# Designing a minibinder against Lactobacillus single-stranded DNA-binding protein

The target is single-stranded DNA-binding protein from Lactobacillus.

Target sequence: MGLITDAFKELQKENFDPKKDDISSGFQPIPDGTYTVTLSGVNHGTWDSGTDYVRFSFDVVAGEQAGRQEHIVVYLNETKKDGTPKSKSSIIRSIKMIQKIGAMIDFEVPDKVFMGANESEDYELIQEAFHNAGVIGKLLKLTIKTTPNKNDPDHPWRNYKFDTAEQPTTANVEDPFKDAQENVEIKDNDLPF

Starting binder sequence: MASRRPLTEQEYLALAMLFVRRIDKAGDSARKLRRKLRRIQRAYARTNGGKFTMATVLDLLRR

Predicted structure:
Amino acid sequence: MGLITDAFKELQKENFDPKKDDISSGFQPIPDGTYTVTLSGVNHGTWDSGTDYVRFSFDVVAGEQAGRQEHIVVYLNETKKDGTPKSKSSIIRSIKMIQKIGAMIDFEVPDKVFMGANESEDYELIQEAFHNAGVIGKLLKLTIKTTPNKNDPDHPWRNYKFDTAEQPTTANVEDPFKDAQENVEIKDNDLPF
Amino acid sequence: MASRRPLTEQEYLALAMLFVRRIDKAGDSARKLRRKLRRIQRAYARTNGGKFTMATVLDLLRR
């Protein structure tokens, strides 16, 4: 498969509209600003290096950036890649971020998720706690602000602020999946696409 | 026949929440559904809500 075909397939994922979108759209991170988002995922993952993390995923629901995702990877590892200890303040900031995300969707993150046998267990407990609370899909306000990174100017720091958003009532909206797809596993061959 | 009444913002946000929950439950099989959700969200943003109906949502799901 050629490089042009691969690039074209990546472009198709962006839903680029050549009449309305600038050439640079989709190659840029979500611009600084405040967005209404849904919490669309909380996932314990592992990089190819073997480093574990928890990733919070947020879908922008409205405005010019609607349909885009912001992924926020949070680390609780006690040691850096070079074997030296991380600062306690860095770990505290990560814990505060996890707790803040929960608080903004009216979910008190249990203290026990930070008391596992190791960081990998902590990430699993965090993932479980958010899913068991039934808060996936809840709305938040997410503010993104980039600041310069002196050590790596090509990769500016992305800073996040989380605020509450009004939650919609689902009781009064017709569930589009109720009649056609609720009792059927969704697979590629089951969709009209 | 699906309703052609314009959805309120609250109704749209409720649908987005339901989609996200469905995608989360679908796990590894969710790729096409996530693509459809993105399409629905962009369609809502482009119409300013005026022509965005349940019929619109269902039509986008079928494509």
């Amino acid at each position: 498969m050629g490089l042009i075909t691969d690039a074209f397939k990546e472009l198709q994922k962006e839903n680029f509209d050549p009449k309305k979108d600038d050439i640079s759209s989709g190659f840029q991170p979500i611009p600084d600003g405040t967005y209404t988002v849904t919490l669309s995922g909380v996932n314990h993952g592992t990089w190819d290096s073997g480093t574990d993390y928890v990733r919070f995923s947020f879908d922008v629901v409205a405005g010019e950036q609607a349909g885009r995702q912001e992924h926020i990877v949070v680390y609780l590892n006690e040691t850096k890649k070079d074997g030296t200890p991380k600062s306690k303040s860095s770990i505290i900031r990560s814990i505060k971020m996890i707790q803040k995300i929960g608080a903004m969707i009216d979910f008190e993150v249990p203290d026990k998720v930070f008391m596992g046998a190791n960081e990998s267990e902590d990430y699993e407990l965090i993932q479980e706690a958010f899913h068991n609370a039934g808060v996936i899909g809840k709305l938040l306000k997410l503010t993104i602000k980039t600041t310069p990174n002196k050590n790596d100017p090509d990769h500016p720091w992305r800073n996040y602020k989380f605020d509450t958003a009004e939650q919609p009532t689902t009781a009064n909206v017709e569930d589009p999946f109720k009649d056609a797809q609720e009792n059927v596993e969704i697979k590629d061959n089951d969709l009209p696409f | 026949m699906a309703s052609r009444r314009p959805l309120t913002e609250q109704e749209y946000l409720a649908l987005a929440m339901l989609f996200v929950r469905r995608i989360d439950k679908a796990g590894d099989s969710a790729r096409k559904l996530r693509r459809k959700l993105r399409r629905i969200q962009r369609a809502y943003a482009r119409t300013n809500g005026g022509k965005f109906t349940m019929a619109t949502v269902l039509d986008l799901l079928r494509r």

All structures and binding outcomes here are a model's predictions, not measurements.

## Trial 1: Leu15 to Ala

Leu15, in the binder's first helix, rests against the target's Val173 and Pro176. Applied to this binder, Leu15 to Ala is predicted to be detrimental to binding. Alanine keeps Pro176 but no longer reaches Val173, so this nonpolar patch probably needs the longer side chain. The starting design remains the parent sequence.

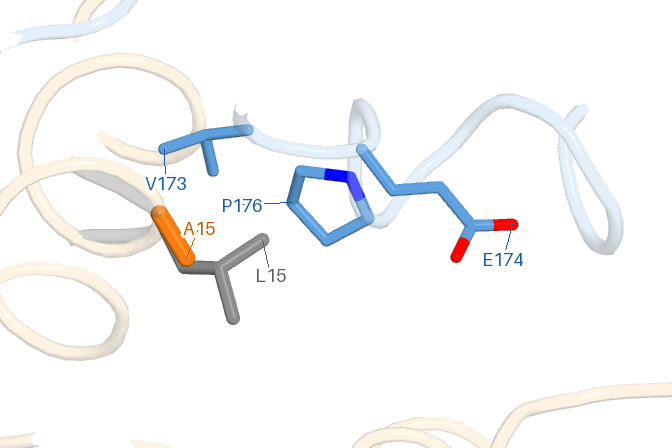
Leu15 to Ala beside target Val173, Glu174 and Pro176, with the old side chain gray, the new one orange and target residues blue. The close-ups each come from a single predicted structure, whose polar contacts are dashed; the text follows the consensus of the predictions, so the two can differ.

## Trial 2: Arg38 to Leu and Leu58 to Phe

Binder Arg38, in the second helix, lies against target Gly67, while Leu58, in the third, meets target Pro176. The doubly substituted form is predicted to grip the target about as tightly. Leu38 keeps Gly67, and Phe58 adds target Glu174 to Pro176, without net benefit. Neither substitution is kept.

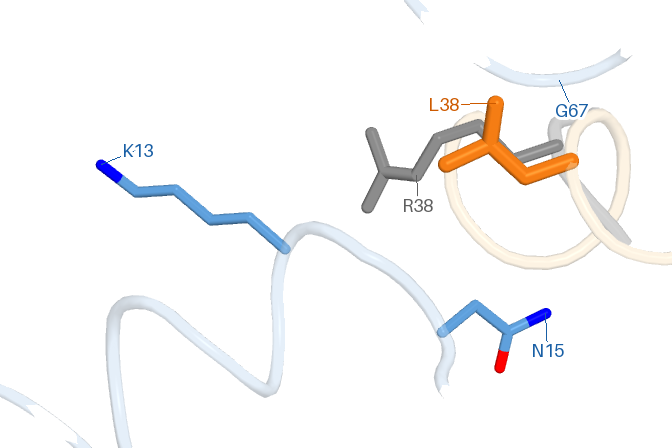
Arg38 to Leu with target Lys13, Asn15 and Gly67.

## Trial 3: Ala45 to Gly

Ala45, in the binder's second helix, only grazes target Gly63 and Ala66. Changing it to Gly improves predicted affinity.

Glycine makes the same faint contacts, but binder Tyr44 now meets target Ala62, and binder Leu61 takes over from Leu58 on target Pro176. Glycine usually costs helix stability, but here losing the methyl group may let the helix settle better against the target's loop. This variant becomes the parent sequence.

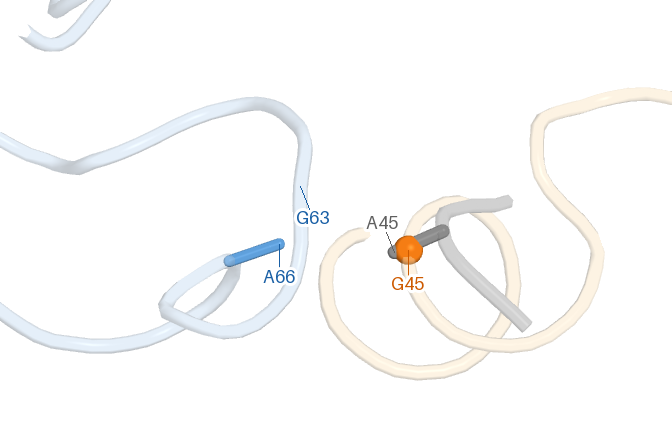
Ala45 to Gly near target Gly63 and Ala66.

## Trial 4: Glu11 to Trp

Glu11, in the binder's first helix, leans on target Val173. Predicted engagement by the Trp11 variant falls sharply, and the model finds no reliable placement for the binder. The large indole may crowd this stretch of the target, though there are no dependable contacts to confirm it. Glu11 stays.

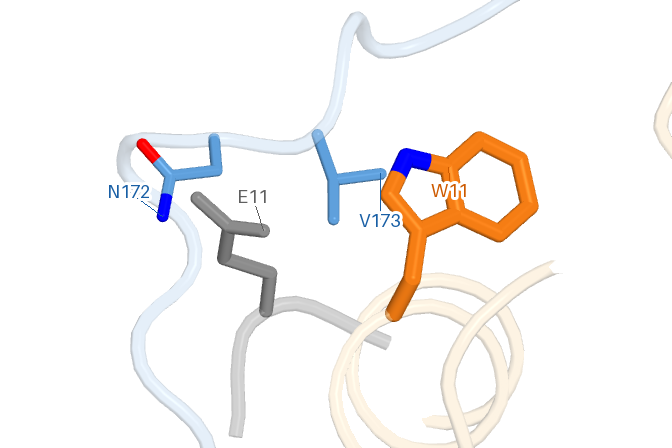
Glu11 to Trp beside target Asn172 and Val173.

## Trial 5: Ala16 to Glu and Lys32 to Gly

Binder Ala16, in the first helix, brushes target Val61, and Lys32, in the second, lies along target Ile186, Asp188 and Leu191. Together, the substitutions are predicted to be detrimental to binding.

Glu16 reaches target Thr38 and Val61 but brings its negative charge close to target Asp59. Gly32 retains only a slight touch on target Glu185. Binder Tyr12 also loses its hydrogen bond and packing with Val61, and binder Met17 leaves target Lys138. Either charge repulsion or the missing lysine could be responsible, and both substitutions are dropped.

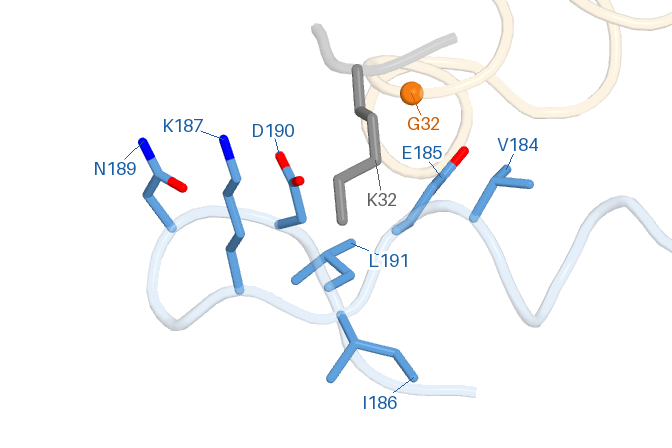
Lys32 to Gly with target Val184, Glu185, Ile186, Lys187, Asn189, Asp190 and Leu191.

## Trial 6: Arg34 to Lys and Arg38 to Ala

Both positions are in the binder's second helix. Arg34, paired with target Asp59 in the starting design, has no stable partner in the parent sequence, and Arg38 rests on target Gly67. The Lys34, Ala38 form is predicted to grip the target more tightly.

Lys34 has no stable partner either, Ala38 hardly reaches Gly67, and binder Met17 loses target Lys138. The contacts do not explain the gain, and neither substitution can be credited alone. Both enter the parent sequence.

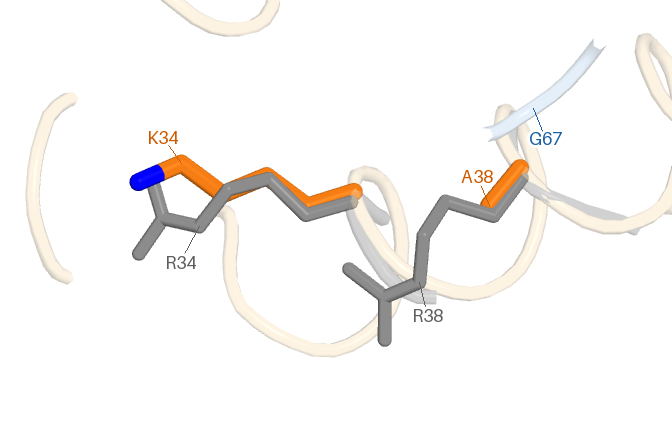
Arg38 to Ala and Arg34 to Lys, with target Gly67.

## Trial 7: Ala30 to Val and Leu61 to Ile

Ala30, in the binder's second helix, has no lasting target contact, while Leu61, in the third, sits against target Phe177 and Phe193. The pair greatly weakens predicted affinity, leaving no trustworthy model of the complex. Both new residues branch at the beta carbon, which suits helices less well and could disturb packing at either site. Neither is kept.

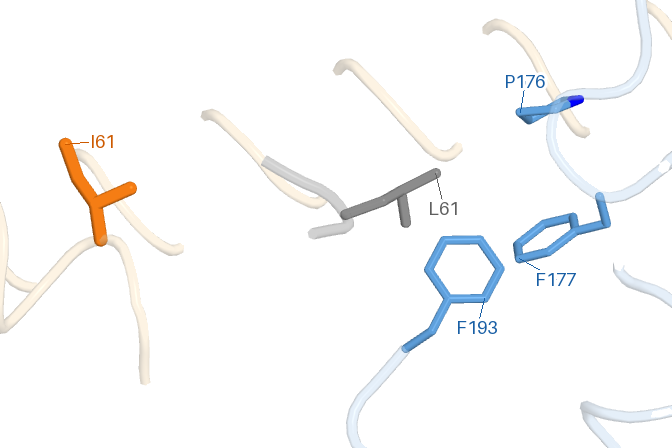
Leu61 to Ile, laid onto the parent's pose, with target Pro176, Phe177 and Phe193.

## Trial 8: Tyr44 to Lys

Tyr44, in the binder's second helix, covers target Ala62. Engagement by the Lys44 variant is predicted to drop steeply, with no convincing bound arrangement. A flexible, charged chain is probably a poor replacement for a flat ring on this nonpolar spot, and the ring may also support the binder's fold. Tyr44 stays.

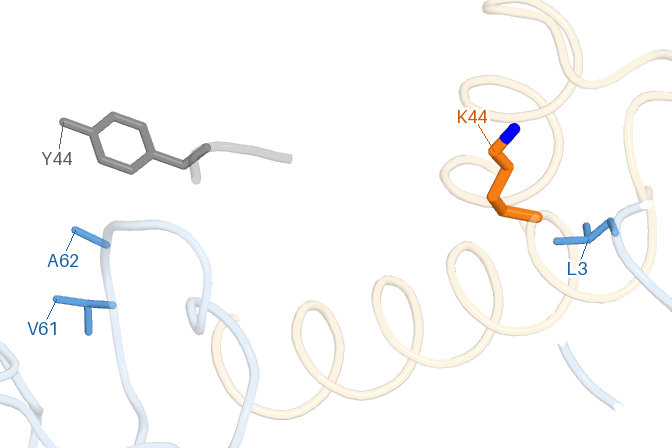
Tyr44 to Lys, overlaid on the parent's pose, with target Leu3, Val61 and Ala62.

## Trial 9: Leu33 to Phe

Leu33, in the binder's second helix, contacts target Phe177. In this parent sequence, Leu33 to Phe is predicted to be detrimental to binding. The ring keeps Phe177, while binder Met17 gains target Gln167 and binder Met54 gains target Pro176. These added contacts do not account for the decline. Leu33 is retained.

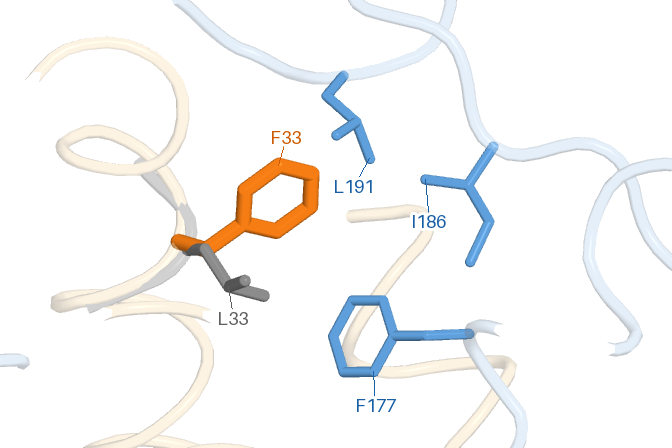
Leu33 to Phe, with the old binder laid onto the new pose, beside target Phe177, Ile186 and Leu191.

## Trial 10: Gln41 to Tyr

Gln41, in the binder's second helix, touches target Ala66 and Gly67. The Tyr41 form is predicted to hold the target more tightly.

Tyrosine keeps those contacts, extends across target Val61 and Asp59, and hydrogen bonds to Asp59. It probably fits because the ring covers nonpolar surface while the hydroxyl offers the carboxylate a partner. Tyr41 joins the parent sequence.

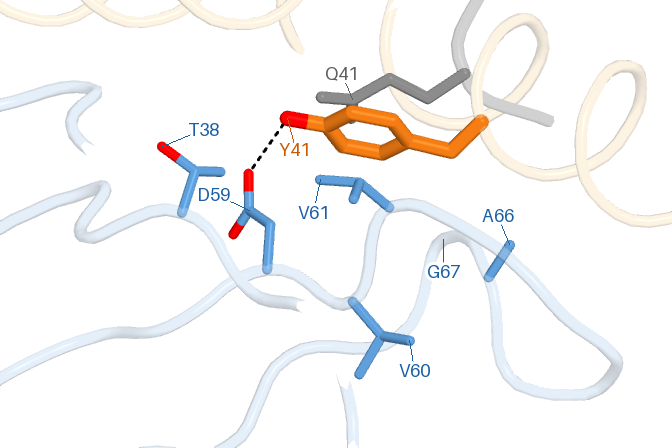
Gln41 to Tyr with target Thr38, Asp59, Val60, Val61, Ala66 and Gly67.

## Trial 11: Asp24 to Tyr

Asp24, in the binder's first helix, hydrogen bonds to target His131 and rests on target Ile136. Tyrosine here severely weakens predicted affinity, and the model cannot place the binder with confidence. The likely cause is replacing a short hydrogen bond acceptor with a ring too large for the site. Asp24 stays.

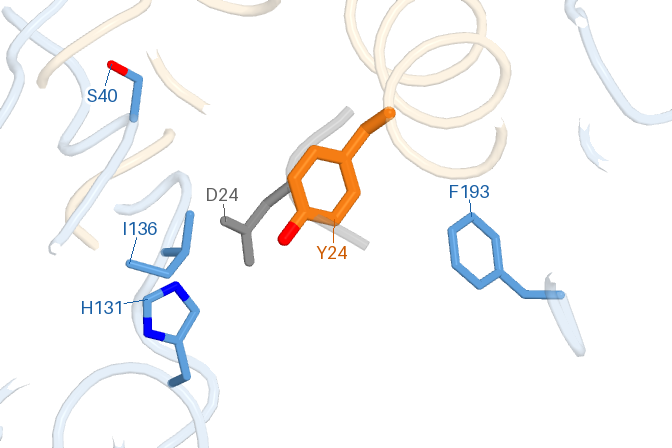
Asp24 to Tyr, superposed on the parent's pose, with target Ser40, His131, Ile136 and Phe193.

## Trial 12: Leu33 to Phe alongside Tyr41

With Tyr41 in the parent sequence, binder Leu33 touches both target Phe177 and Ile186. Predicted engagement by the Phe33 variant is essentially unchanged.

The ring keeps Phe177 but loses Ile186. Binder Ala38 leaves target Asn15, while binder Arg46 moves away from the like charge of target Lys20, so losses and relief may balance. The cost of Phe33 seems to depend on its background, but it helps in neither, and Leu33 stays.

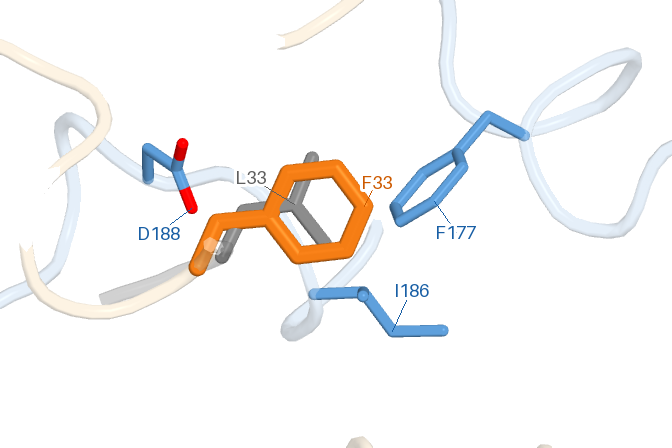
Leu33 to Phe with target Phe177, Ile186 and Asp188.

## Trial 13: Ser3 to Leu and Gln10 to Asp

Binder Ser3 lies in a loop without steady target contact, and Gln10, in the first helix, meets target Pro168. The pair is predicted to be neutral for binding.

Leu3 remains unengaged. Asp10 keeps Pro168 and hydrogen bonds to the backbone of target Thr169, and binder Arg21 no longer sits near the like charge of target Lys138. The new bond may do little more than replace one to water. The parent sequence is unchanged.

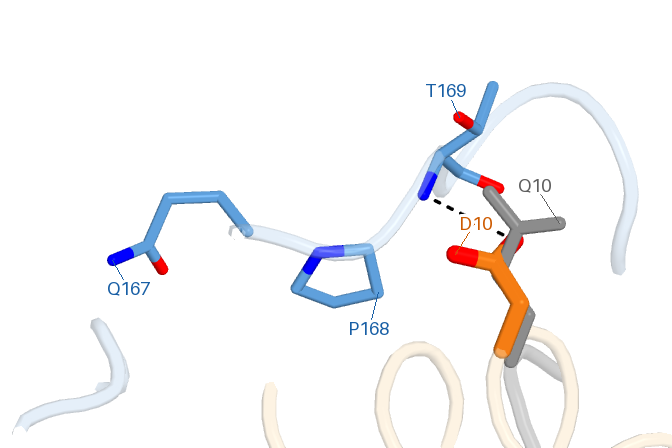
Gln10 to Asp with target Gln167, Pro168 and Thr169.

## Trial 14: Arg46 to Gln

Arg46, in the binder's second helix, lies against target Lys20, bringing positive charges together. The Gln46 form is expected to bind about as tightly. Glutamine has no consistent target contact, and binder Met54 picks up target Glu174. Relief from repulsion may be offset by lost packing. Arg46 stays.

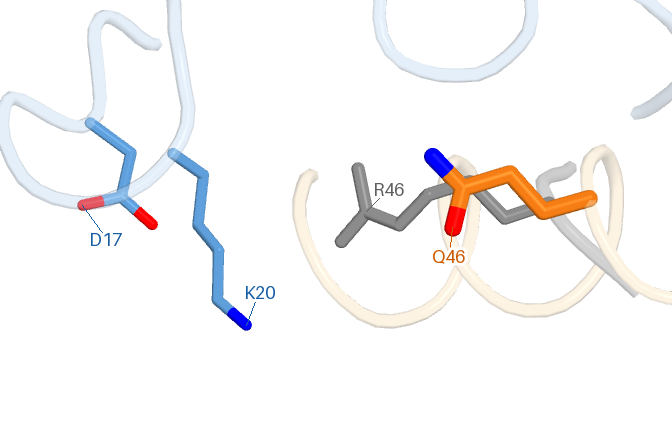
Arg46 to Gln near target Asp17 and Lys20.

## Trial 15: Ala30 to Ile

Ala30, in the binder's second helix, now lightly touches target Ile186. Isoleucine here sharply reduces predicted affinity, and no credible complex emerges. Together with the Val30 variant in trial 7, this suggests that the position tolerates bulk or beta branching poorly, although it does not clear Leu61 to Ile. Ala30 is retained.

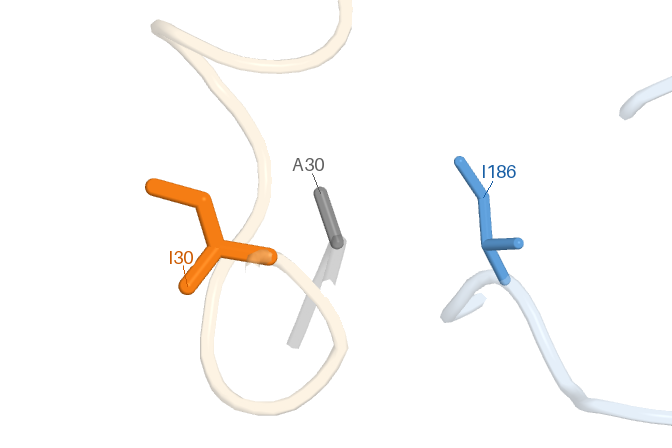
Ala30 to Ile beside target Ile186.

## Trial 16: Ala38 to Ser

Ala38, in the binder's second helix, rests on target Asn15. Modelled engagement by the Ser38 variant stays about the same. Serine keeps Asn15, though the binder shifts and its Arg21 loses a hydrogen bond to the backbone of target Ile136. Either small side chain seems acceptable, and Ala38 stays.

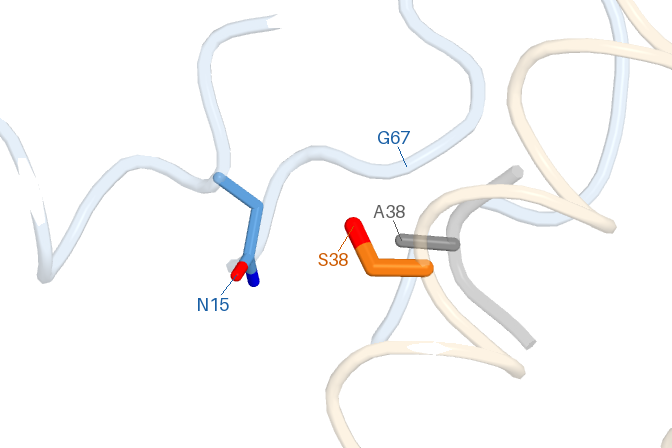
Ala38 to Ser with target Asn15 and Gly67.

## Trial 17: Gln10 to Glu

Gln10, in the binder's first helix, sits against target Pro168. Applied to this binder, Gln10 to Glu is predicted to be neutral for binding. Like Asp10, glutamate keeps Pro168 and hydrogen bonds to the backbone of target Thr169, while binder Arg21 loses its bond to target Ile136. The added bond again seems to bring no net advantage. Gln10 stays.

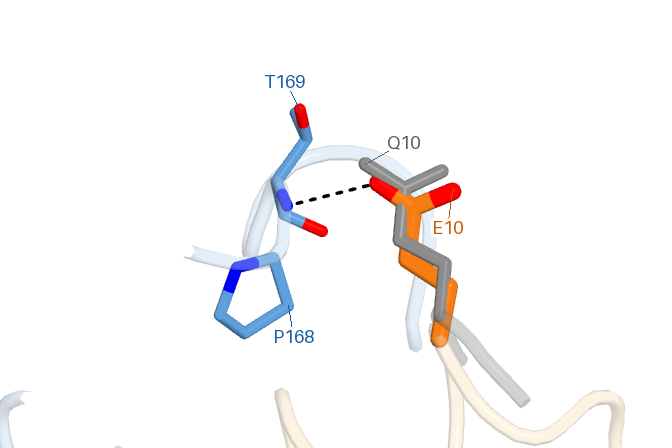
Gln10 to Glu with target Pro168 and Thr169.

## The final design and what the target wants

The best design comes from trial 10 and carries Arg34 to Lys, Arg38 to Ala, Gln41 to Tyr and Ala45 to Gly, all in the second helix. It is predicted to bind far better than the starting design, with a confidently modelled interface.

Final binder sequence: MASRRPLTEQEYLALAMLFVRRIDKAGDSARKLKRKLARIYRAYGRTNGGKFTMATVLDLLRR

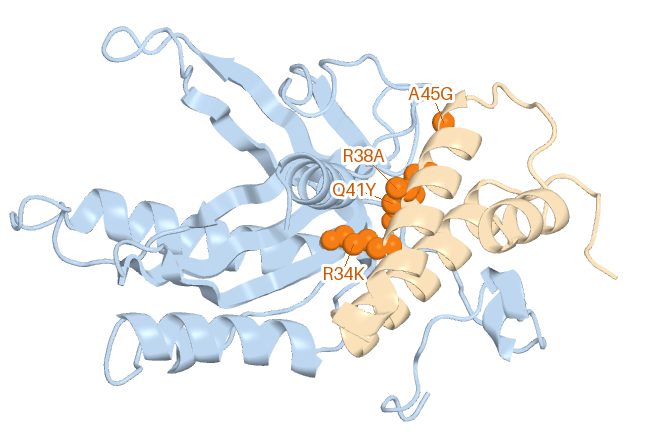
The final complex, with the target pale blue, the binder pale orange and side chains that differ from the start as orange spheres.

The predictions favor keeping the first helix's largely nonpolar face. Binder Leu13, Ala14, Met17, Leu18 and Val20 cover a surface that includes target Val61, Gly137, Leu139, Pro168 and Thr170, although none is varied here. Binder Leu15 reaches target Val173, and Phe19, Leu33 and Leu61 gather around target Pro176 and Phe177. Leucine is favored over alanine at 15, and phenylalanine offers nothing extra at 33.

Around the target's Asp59 to Gly67 stretch, the predictions favor tyrosine at binder positions 41 and 44 and glycine at 45, with alanine or serine acceptable at 38. Among polar contacts, the binder's Asp24 bond to target His131 looks worth preserving. In the final model, binder Tyr12 and Arg21 also bond to the target backbone at Val61 and Ile136, while binder Arg22 and Arg42 form salt bridges with target Asp175 and Asp17.

The predictions disfavor large rings at binder positions 11 and 24, branched bulk at 30, lysine at 44, and Glu16 combined with Gly32. An extra hydrogen bond from position 10, or removal of the charge clash at 46, brings no predicted gain. The clearest lead is Tyr41, which adds packing and a matched hydrogen bond together.